# Nanobody mutations against a betaproteobacterial DNA-binding protein

The target is a DNA-binding protein from Betaproteobacteria, possibly a single domain of it. The site spans helices and adjoining loops, mixing hydrophobic, polar and charged residues.

Target sequence: MTTDQLAAISKNRPRLSTEELAVLLALRPQSIRKRYCQTGAYFCLRPVKLPNGRLMWPADSLEQLVEEAG

Starting nanobody: EVQLLESGGGLVQPGGSLRLSCAASGFTSGNYLSSWVRQAPGKGPEWVSGIFEAIGPPYYARSVEGRFTISRDNSKNTLYLQMNSLRAEDTAVYYCAKLDLEGGGGGGGGYDHRGQGTLVTVSS

All structures are modeled, and every verdict on binding is a prediction drawn from those models rather than a measurement. Each design is compared with its parent, the best design so far. Residues are numbered sequentially along each chain, not by an antibody scheme.

## Design 1: Y111I

Q: Binder Tyr111, in CDR3, rests against target Ala69. What happens with isoleucine here?

A: The mutation is predicted to be tolerated, with no gain, so the parent stays. Ile111 meets target Gly70 instead, suggesting that the ring is dispensable.

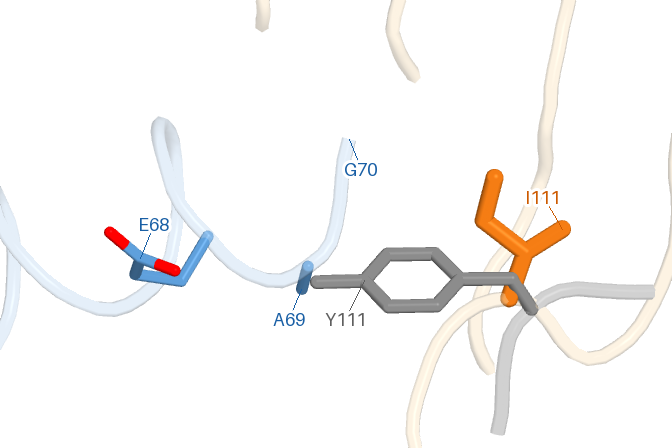
Y111I near target Glu68, Ala69 and Gly70, with the old side chain gray, the new one orange and the target blue. In every panel, a dashed line is a polar contact in that particular model; the discussion ignores those that don't recur across predictions.

## Design 2: L33F

Q: Binder Leu33, in CDR1, sits against target Leu65 and Val66. How does phenylalanine compare?

A: It is predicted to be damaging and is dropped. The model cannot place this design reliably, so crowding by the larger ring is only a possible explanation.

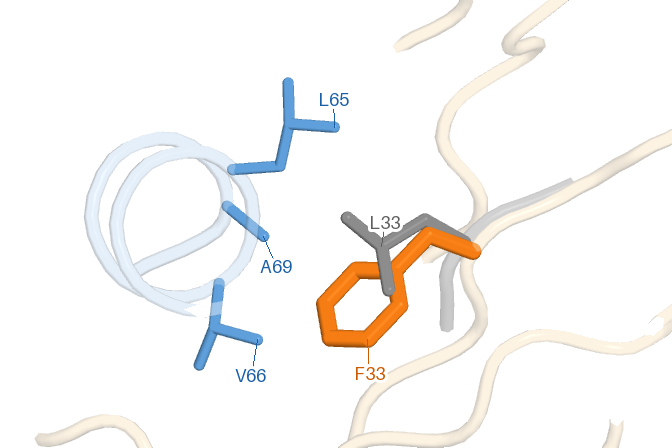
L33F with target Leu65, Val66 and Ala69.

## Design 3: F52L

Q: Binder Phe52, in CDR2, contacts target Leu25, Leu62, Leu65 and Val66. What does leucine do here?

A: The change is predicted to be severely damaging, and Phe52 stays. No dependable binding arrangement emerges. Leucine is hydrophobic too, but probably cannot span this patch as the ring does.

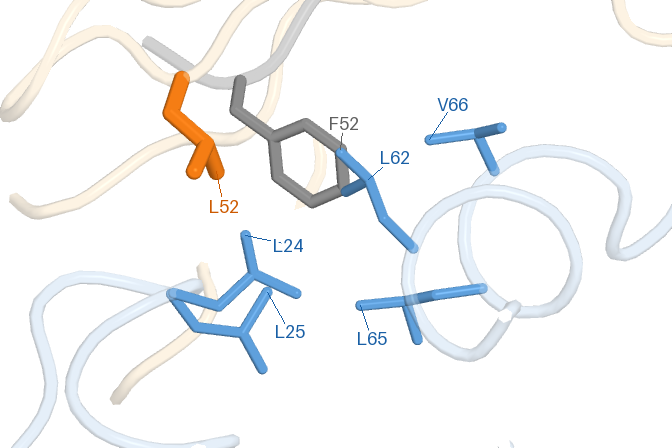
F52L with target Leu24, Leu25, Leu62, Leu65 and Val66.

## Design 4: L99R

Q: Binder Leu99, in CDR3, lies against target Phe43. What happens with arginine?

A: Predicted to be advantageous, L99R enters the parent. Arg99 keeps the Phe43 contact and adds a salt bridge to target Glu68. Its long stem and charged tip probably suit a spot where an aromatic residue neighbors an acid.

Elsewhere, binder Leu101 gains contact with target Leu27, and the binder's Gly104 backbone hydrogen-bonds to target Arg35. Binder Tyr111 leaves target Ala69.

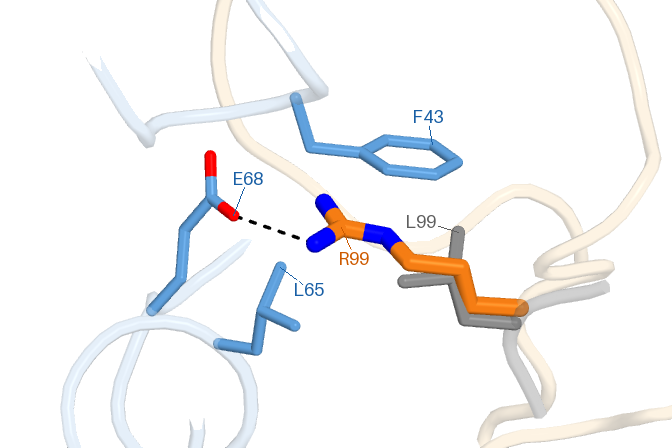
L99R with target Phe43, Leu65 and Glu68.

## Design 5: Y59L

Q: Binder Tyr59, in CDR2, touches target Glu63 and Val66. How does leucine fare?

A: Leucine is predicted to be damaging and is not kept. On the target, it retains Val66 but trades Glu63 for Met1 and Leu6. Binder Gly104 also loses its bond to target Arg35. Tyrosine's broad ring may cover this helix better.

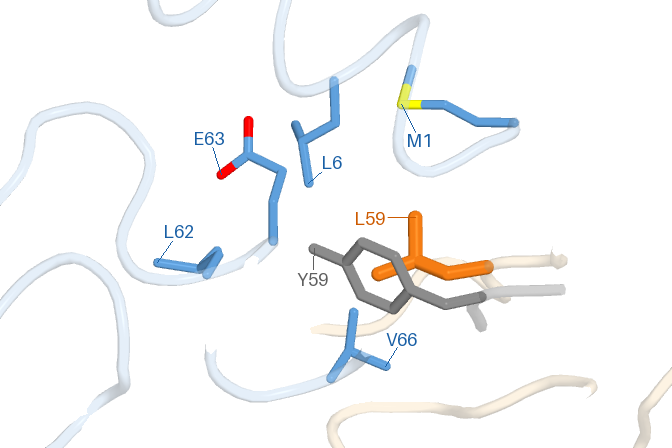
Y59L with target Met1, Leu6, Leu62, Glu63 and Val66.

## Design 6: G103D

Q: The backbone of binder Gly103, in CDR3, hydrogen-bonds to target Arg35. What does aspartate change?

A: Very little: it is predicted to be tolerated, and the parent stands. Asp103 touches target Lys34 and Arg35 without forming a salt bridge, while binder positions 103 and 104 lose their backbone bonds to Arg35. Gains and losses may cancel.

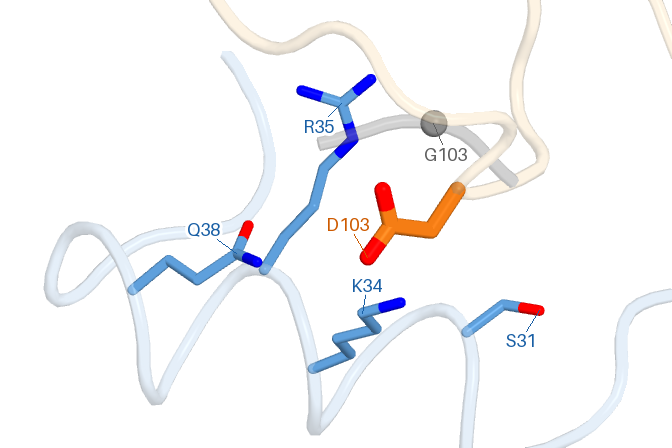
G103D with target Ser31, Lys34, Arg35 and Gln38.

## Design 7: P58I

Q: Binder Pro58, in CDR2, has no consistent contact with the target. What happens with isoleucine?

A: The mutation is predicted to be advantageous and joins L99R in the parent. Ile58 makes no lasting contact either, so contacts do not explain the gain. Removing proline may let the backbone settle differently.

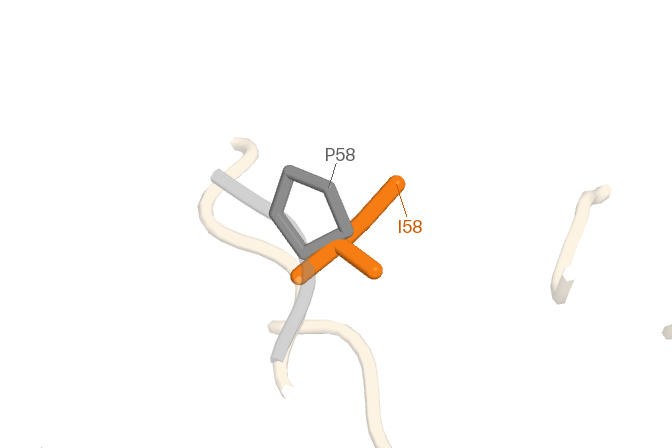
P58I, with no target residue near enough to draw.

## Design 8: R99T + E102D

Q: Binder Arg99 now touches target Phe43, pairs with Glu68 and hydrogen-bonds to the Leu65 backbone. Binder Glu102, also in CDR3, touches target Leu27 and hydrogen-bonds to Ser31. How do threonine and aspartate fare in their places?

A: Together they are predicted to be damaging, and neither is kept. Asp102 preserves its predecessor's contacts, whereas Thr99 retains only target Phe43. That points toward position 99, although this pair cannot separate the effects.

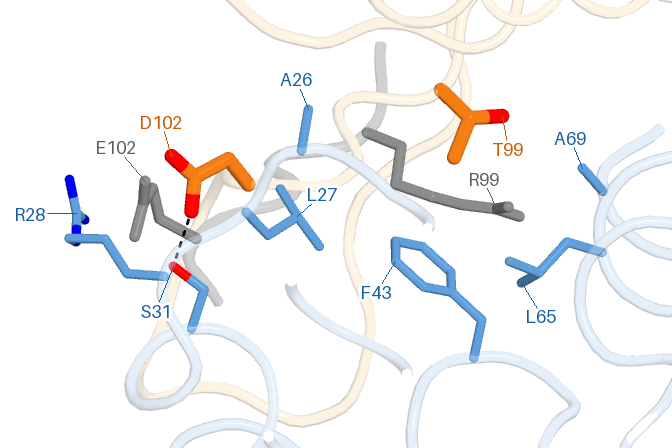
R99T + E102D with target residues including Leu27, Ser31, Phe43 and Leu65.

## Design 9: R99G

Q: Binder Arg99 engages target Phe43, Leu65 and Glu68. What follows from substituting glycine?

A: The parent stays, as glycine is predicted to be severely damaging. Gly99 holds none of those contacts, though binder Tyr59 picks up target Leu62. Losing both packing and charge pairing probably accounts for the large drop.

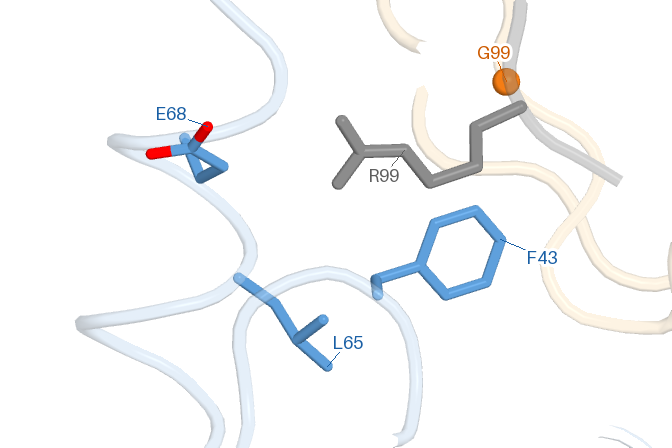
R99G with target Phe43, Leu65 and Glu68.

## Design 10: G110S

Q: Binder Gly110, in CDR3, has no regular partner on the target. How does serine compare?

A: Serine is predicted to be neutral and is not adopted. It finds no partner either. Binder Arg99 loses its bond to the target's Leu65 backbone, hinting that this bond contributes little.

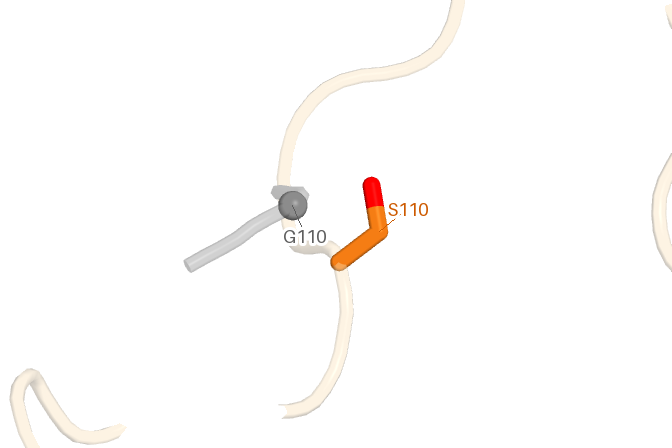
G110S, with the old binder overlaid on the new pose and no target residue close enough to show.

## Design 11: Y59L + L101W

Q: Binder Tyr59 contacts target Glu63 and Val66. Binder Leu101, in CDR3, touches target Leu27 and makes a backbone hydrogen bond to Tyr42. What do leucine at 59 and tryptophan at 101 do?

A: The pair is predicted to be severely damaging and is discarded. Its placement on the target is uncertain. Y59L was already unfavorable in an earlier parent, and tryptophan's bulk may add to the harm, but L101W is not isolated here.

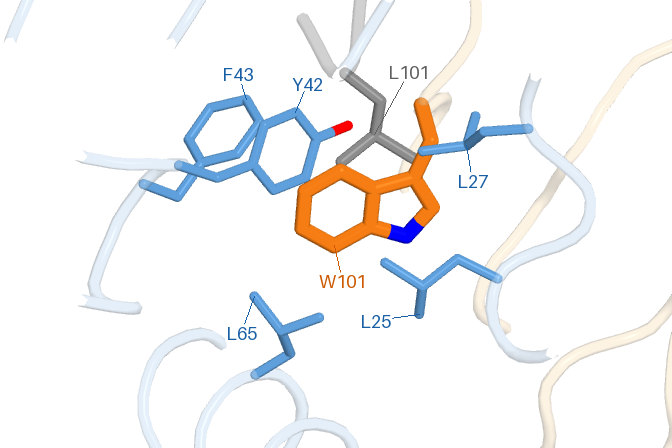
L101W with target Leu25, Leu27, Tyr42, Phe43 and Leu65.

## Design 12: I55L

Q: Binder Ile55, in CDR2, lies against target Leu25, Ala26 and Leu62. How does its isomer leucine fare?

A: The swap is predicted to be tolerated, leaving the parent unchanged. Leu55 contacts target Leu24 and Ala26, while binder Tyr59 reaches target Leu62. One set of nonpolar contacts seems to stand in for another.

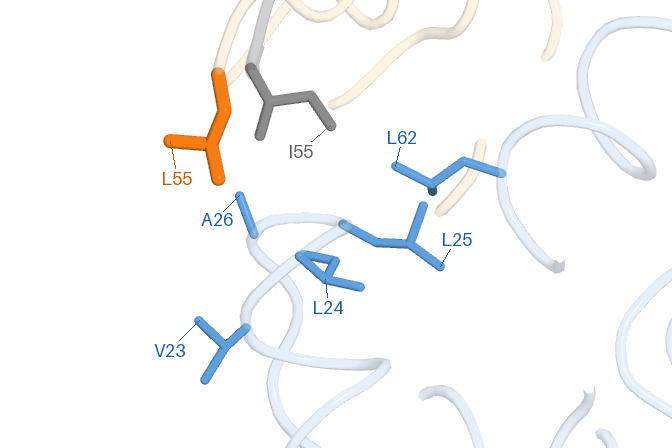
I55L with target Val23, Leu24, Leu25, Ala26 and Leu62.

## Design 13: R99T

Q: Binder Arg99 contacts target Phe43, Leu65 and Glu68. What does threonine do on its own?

A: Alone, it is predicted to be damaging, so Arg99 remains. Thr99 keeps only target Phe43, and binder Tyr59 gains target Leu62. Threonine is short and uncharged, and the missing salt bridge could also explain design 8.

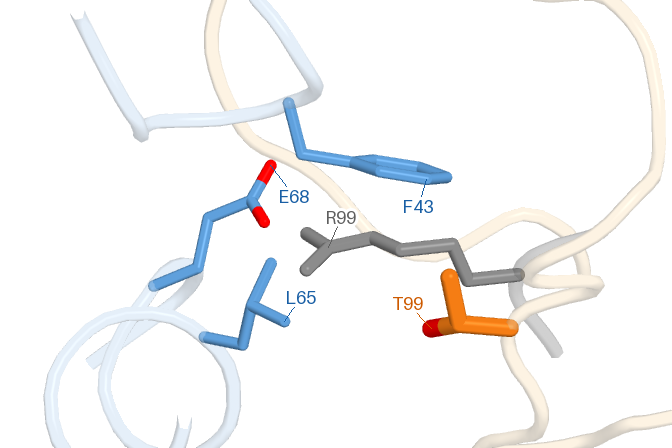
R99T with target Phe43, Leu65 and Glu68.

## Design 14: F52I

Q: Binder Phe52 sits among target Leu25, Leu62, Leu65 and Val66. What happens with isoleucine?

A: This mutation is predicted to be severely damaging and is dropped. Ile52 only grazes target Leu25. Binder Leu33, Ile55 and Tyr59 lose target Leu65, Leu25 and Glu63, respectively. Taken with F52L, this suggests that the ring both fills the patch and seats its neighbors.

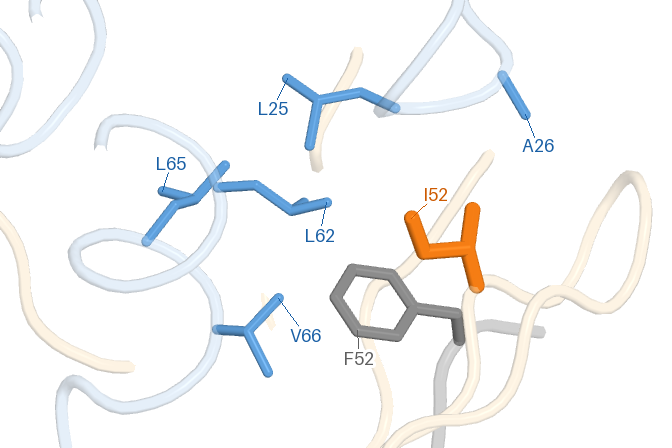
F52I with target Leu25, Ala26, Leu62, Leu65 and Val66.

## Design 15: I55T + P57I

Q: In CDR2, binder Ile55 touches target Leu25, Ala26 and Leu62, while binder Pro57 has no persistent contact. How do threonine at 55 and isoleucine at 57 fare?

A: The combination is predicted to be advantageous and becomes the parent. Thr55 merely brushes target Leu24 and Ala26, but binder Ile57 and Tyr59 now rest on target Leu62. Better coverage of that leucine may explain the gain, though neither mutation can be credited alone.

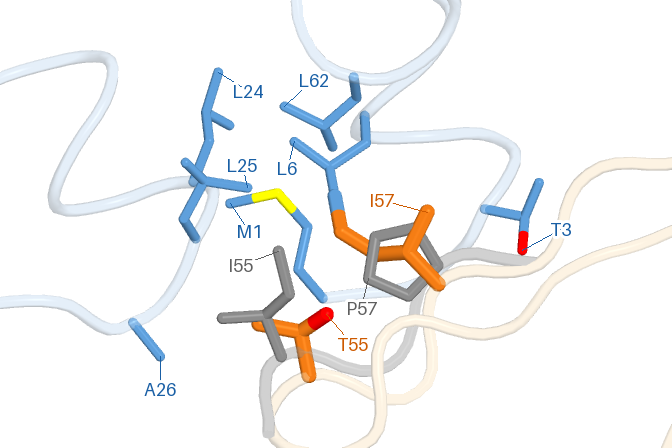
I55T + P57I, with the old binder overlaid on the new pose, near target residues including Leu24, Leu25, Ala26 and Leu62.

## Design 16: G107T

Q: Binder Gly107, in CDR3, lightly touches target Thr39. What does threonine change?

A: It is predicted to be tolerated, without benefit, and the parent stands. Thr107 has no stable contact. Binder Arg99 and Gly106 lose hydrogen bonds to target Leu65 and Arg35, respectively, and binder Leu101 leaves target Leu27. The contacts do not explain why these losses cost so little.

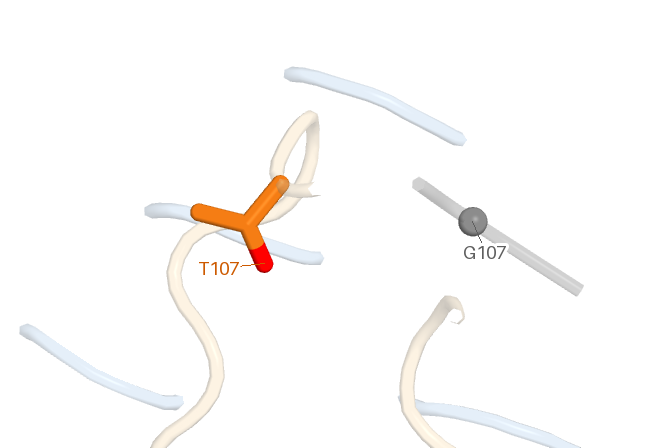
G107T, with the old binder overlaid on the new pose and no target residue in drawing range.

## Design 17: R99T

Q: With I55T + P57I in place, binder Arg99 still engages target Phe43, Leu65 and Glu68. How does threonine fare in this parent?

A: Again it is predicted to be damaging and is not kept. Thr99 holds only target Phe43. Binder Leu101, Gly106 and Gly110 lose target Leu27, Arg35 and Glu68, respectively, while binder framework residue Val37 gains target Gly70. Arginine may therefore help position CDR3 as well as supply charge.

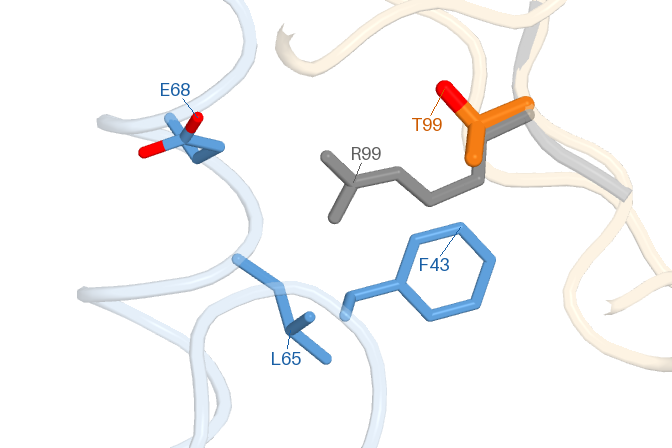
R99T beside target Phe43, Leu65 and Glu68.

## The resulting nanobody

Design 15 is the best overall, carrying I55T + P57I + P58I + L99R. It is predicted to bind far better than the starting nanobody, and its interface is modeled with confidence.

Final sequence: EVQLLESGGGLVQPGGSLRLSCAASGFTSGNYLSSWVRQAPGKGPEWVSGIFEATGIIYYARSVEGRFTISRDNSKNTLYLQMNSLRAEDTAVYYCAKRDLEGGGGGGGGYDHRGQGTLVTVSS

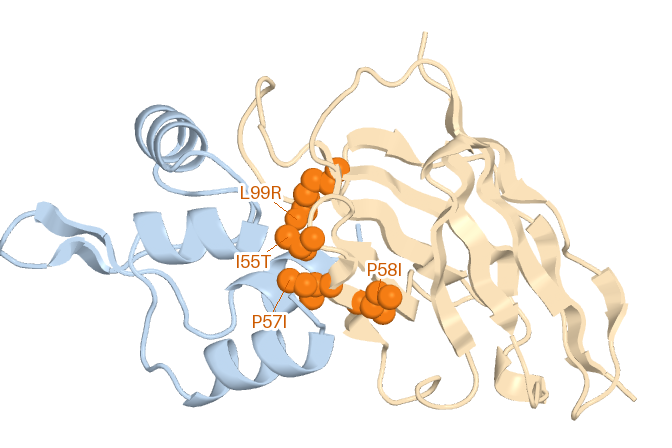
The final complex, with the target pale blue, the binder pale orange and side chains that differ from the start as orange spheres.

## What this target wants

The predictions favor phenylalanine at binder position 52, against target Leu25, Leu62, Leu65 and Val66. Binder Leu33 and Tyr59 flank it and outperform the replacements tried. Binder framework residue Trp47, never varied, also covers target Val66. Isoleucine is favored over proline at binder position 58, for unclear reasons, and at 57 when paired with Thr55.

In CDR3, the models prefer a long, positive side chain at 99, where arginine reaches both target Phe43 and Glu68. Binder Leu101, Glu102 and the glycine-rich backbone add contacts with target Leu27, Ser31, Arg35 and Tyr42. Binder positions 103, 107, 110 and 111 accept the substitutions tried without benefit.

In the binder, the predictions argue against smaller aliphatic residues at 52, phenylalanine at 33, short uncharged residues at 99, and leucine at 59, especially alongside tryptophan at 101.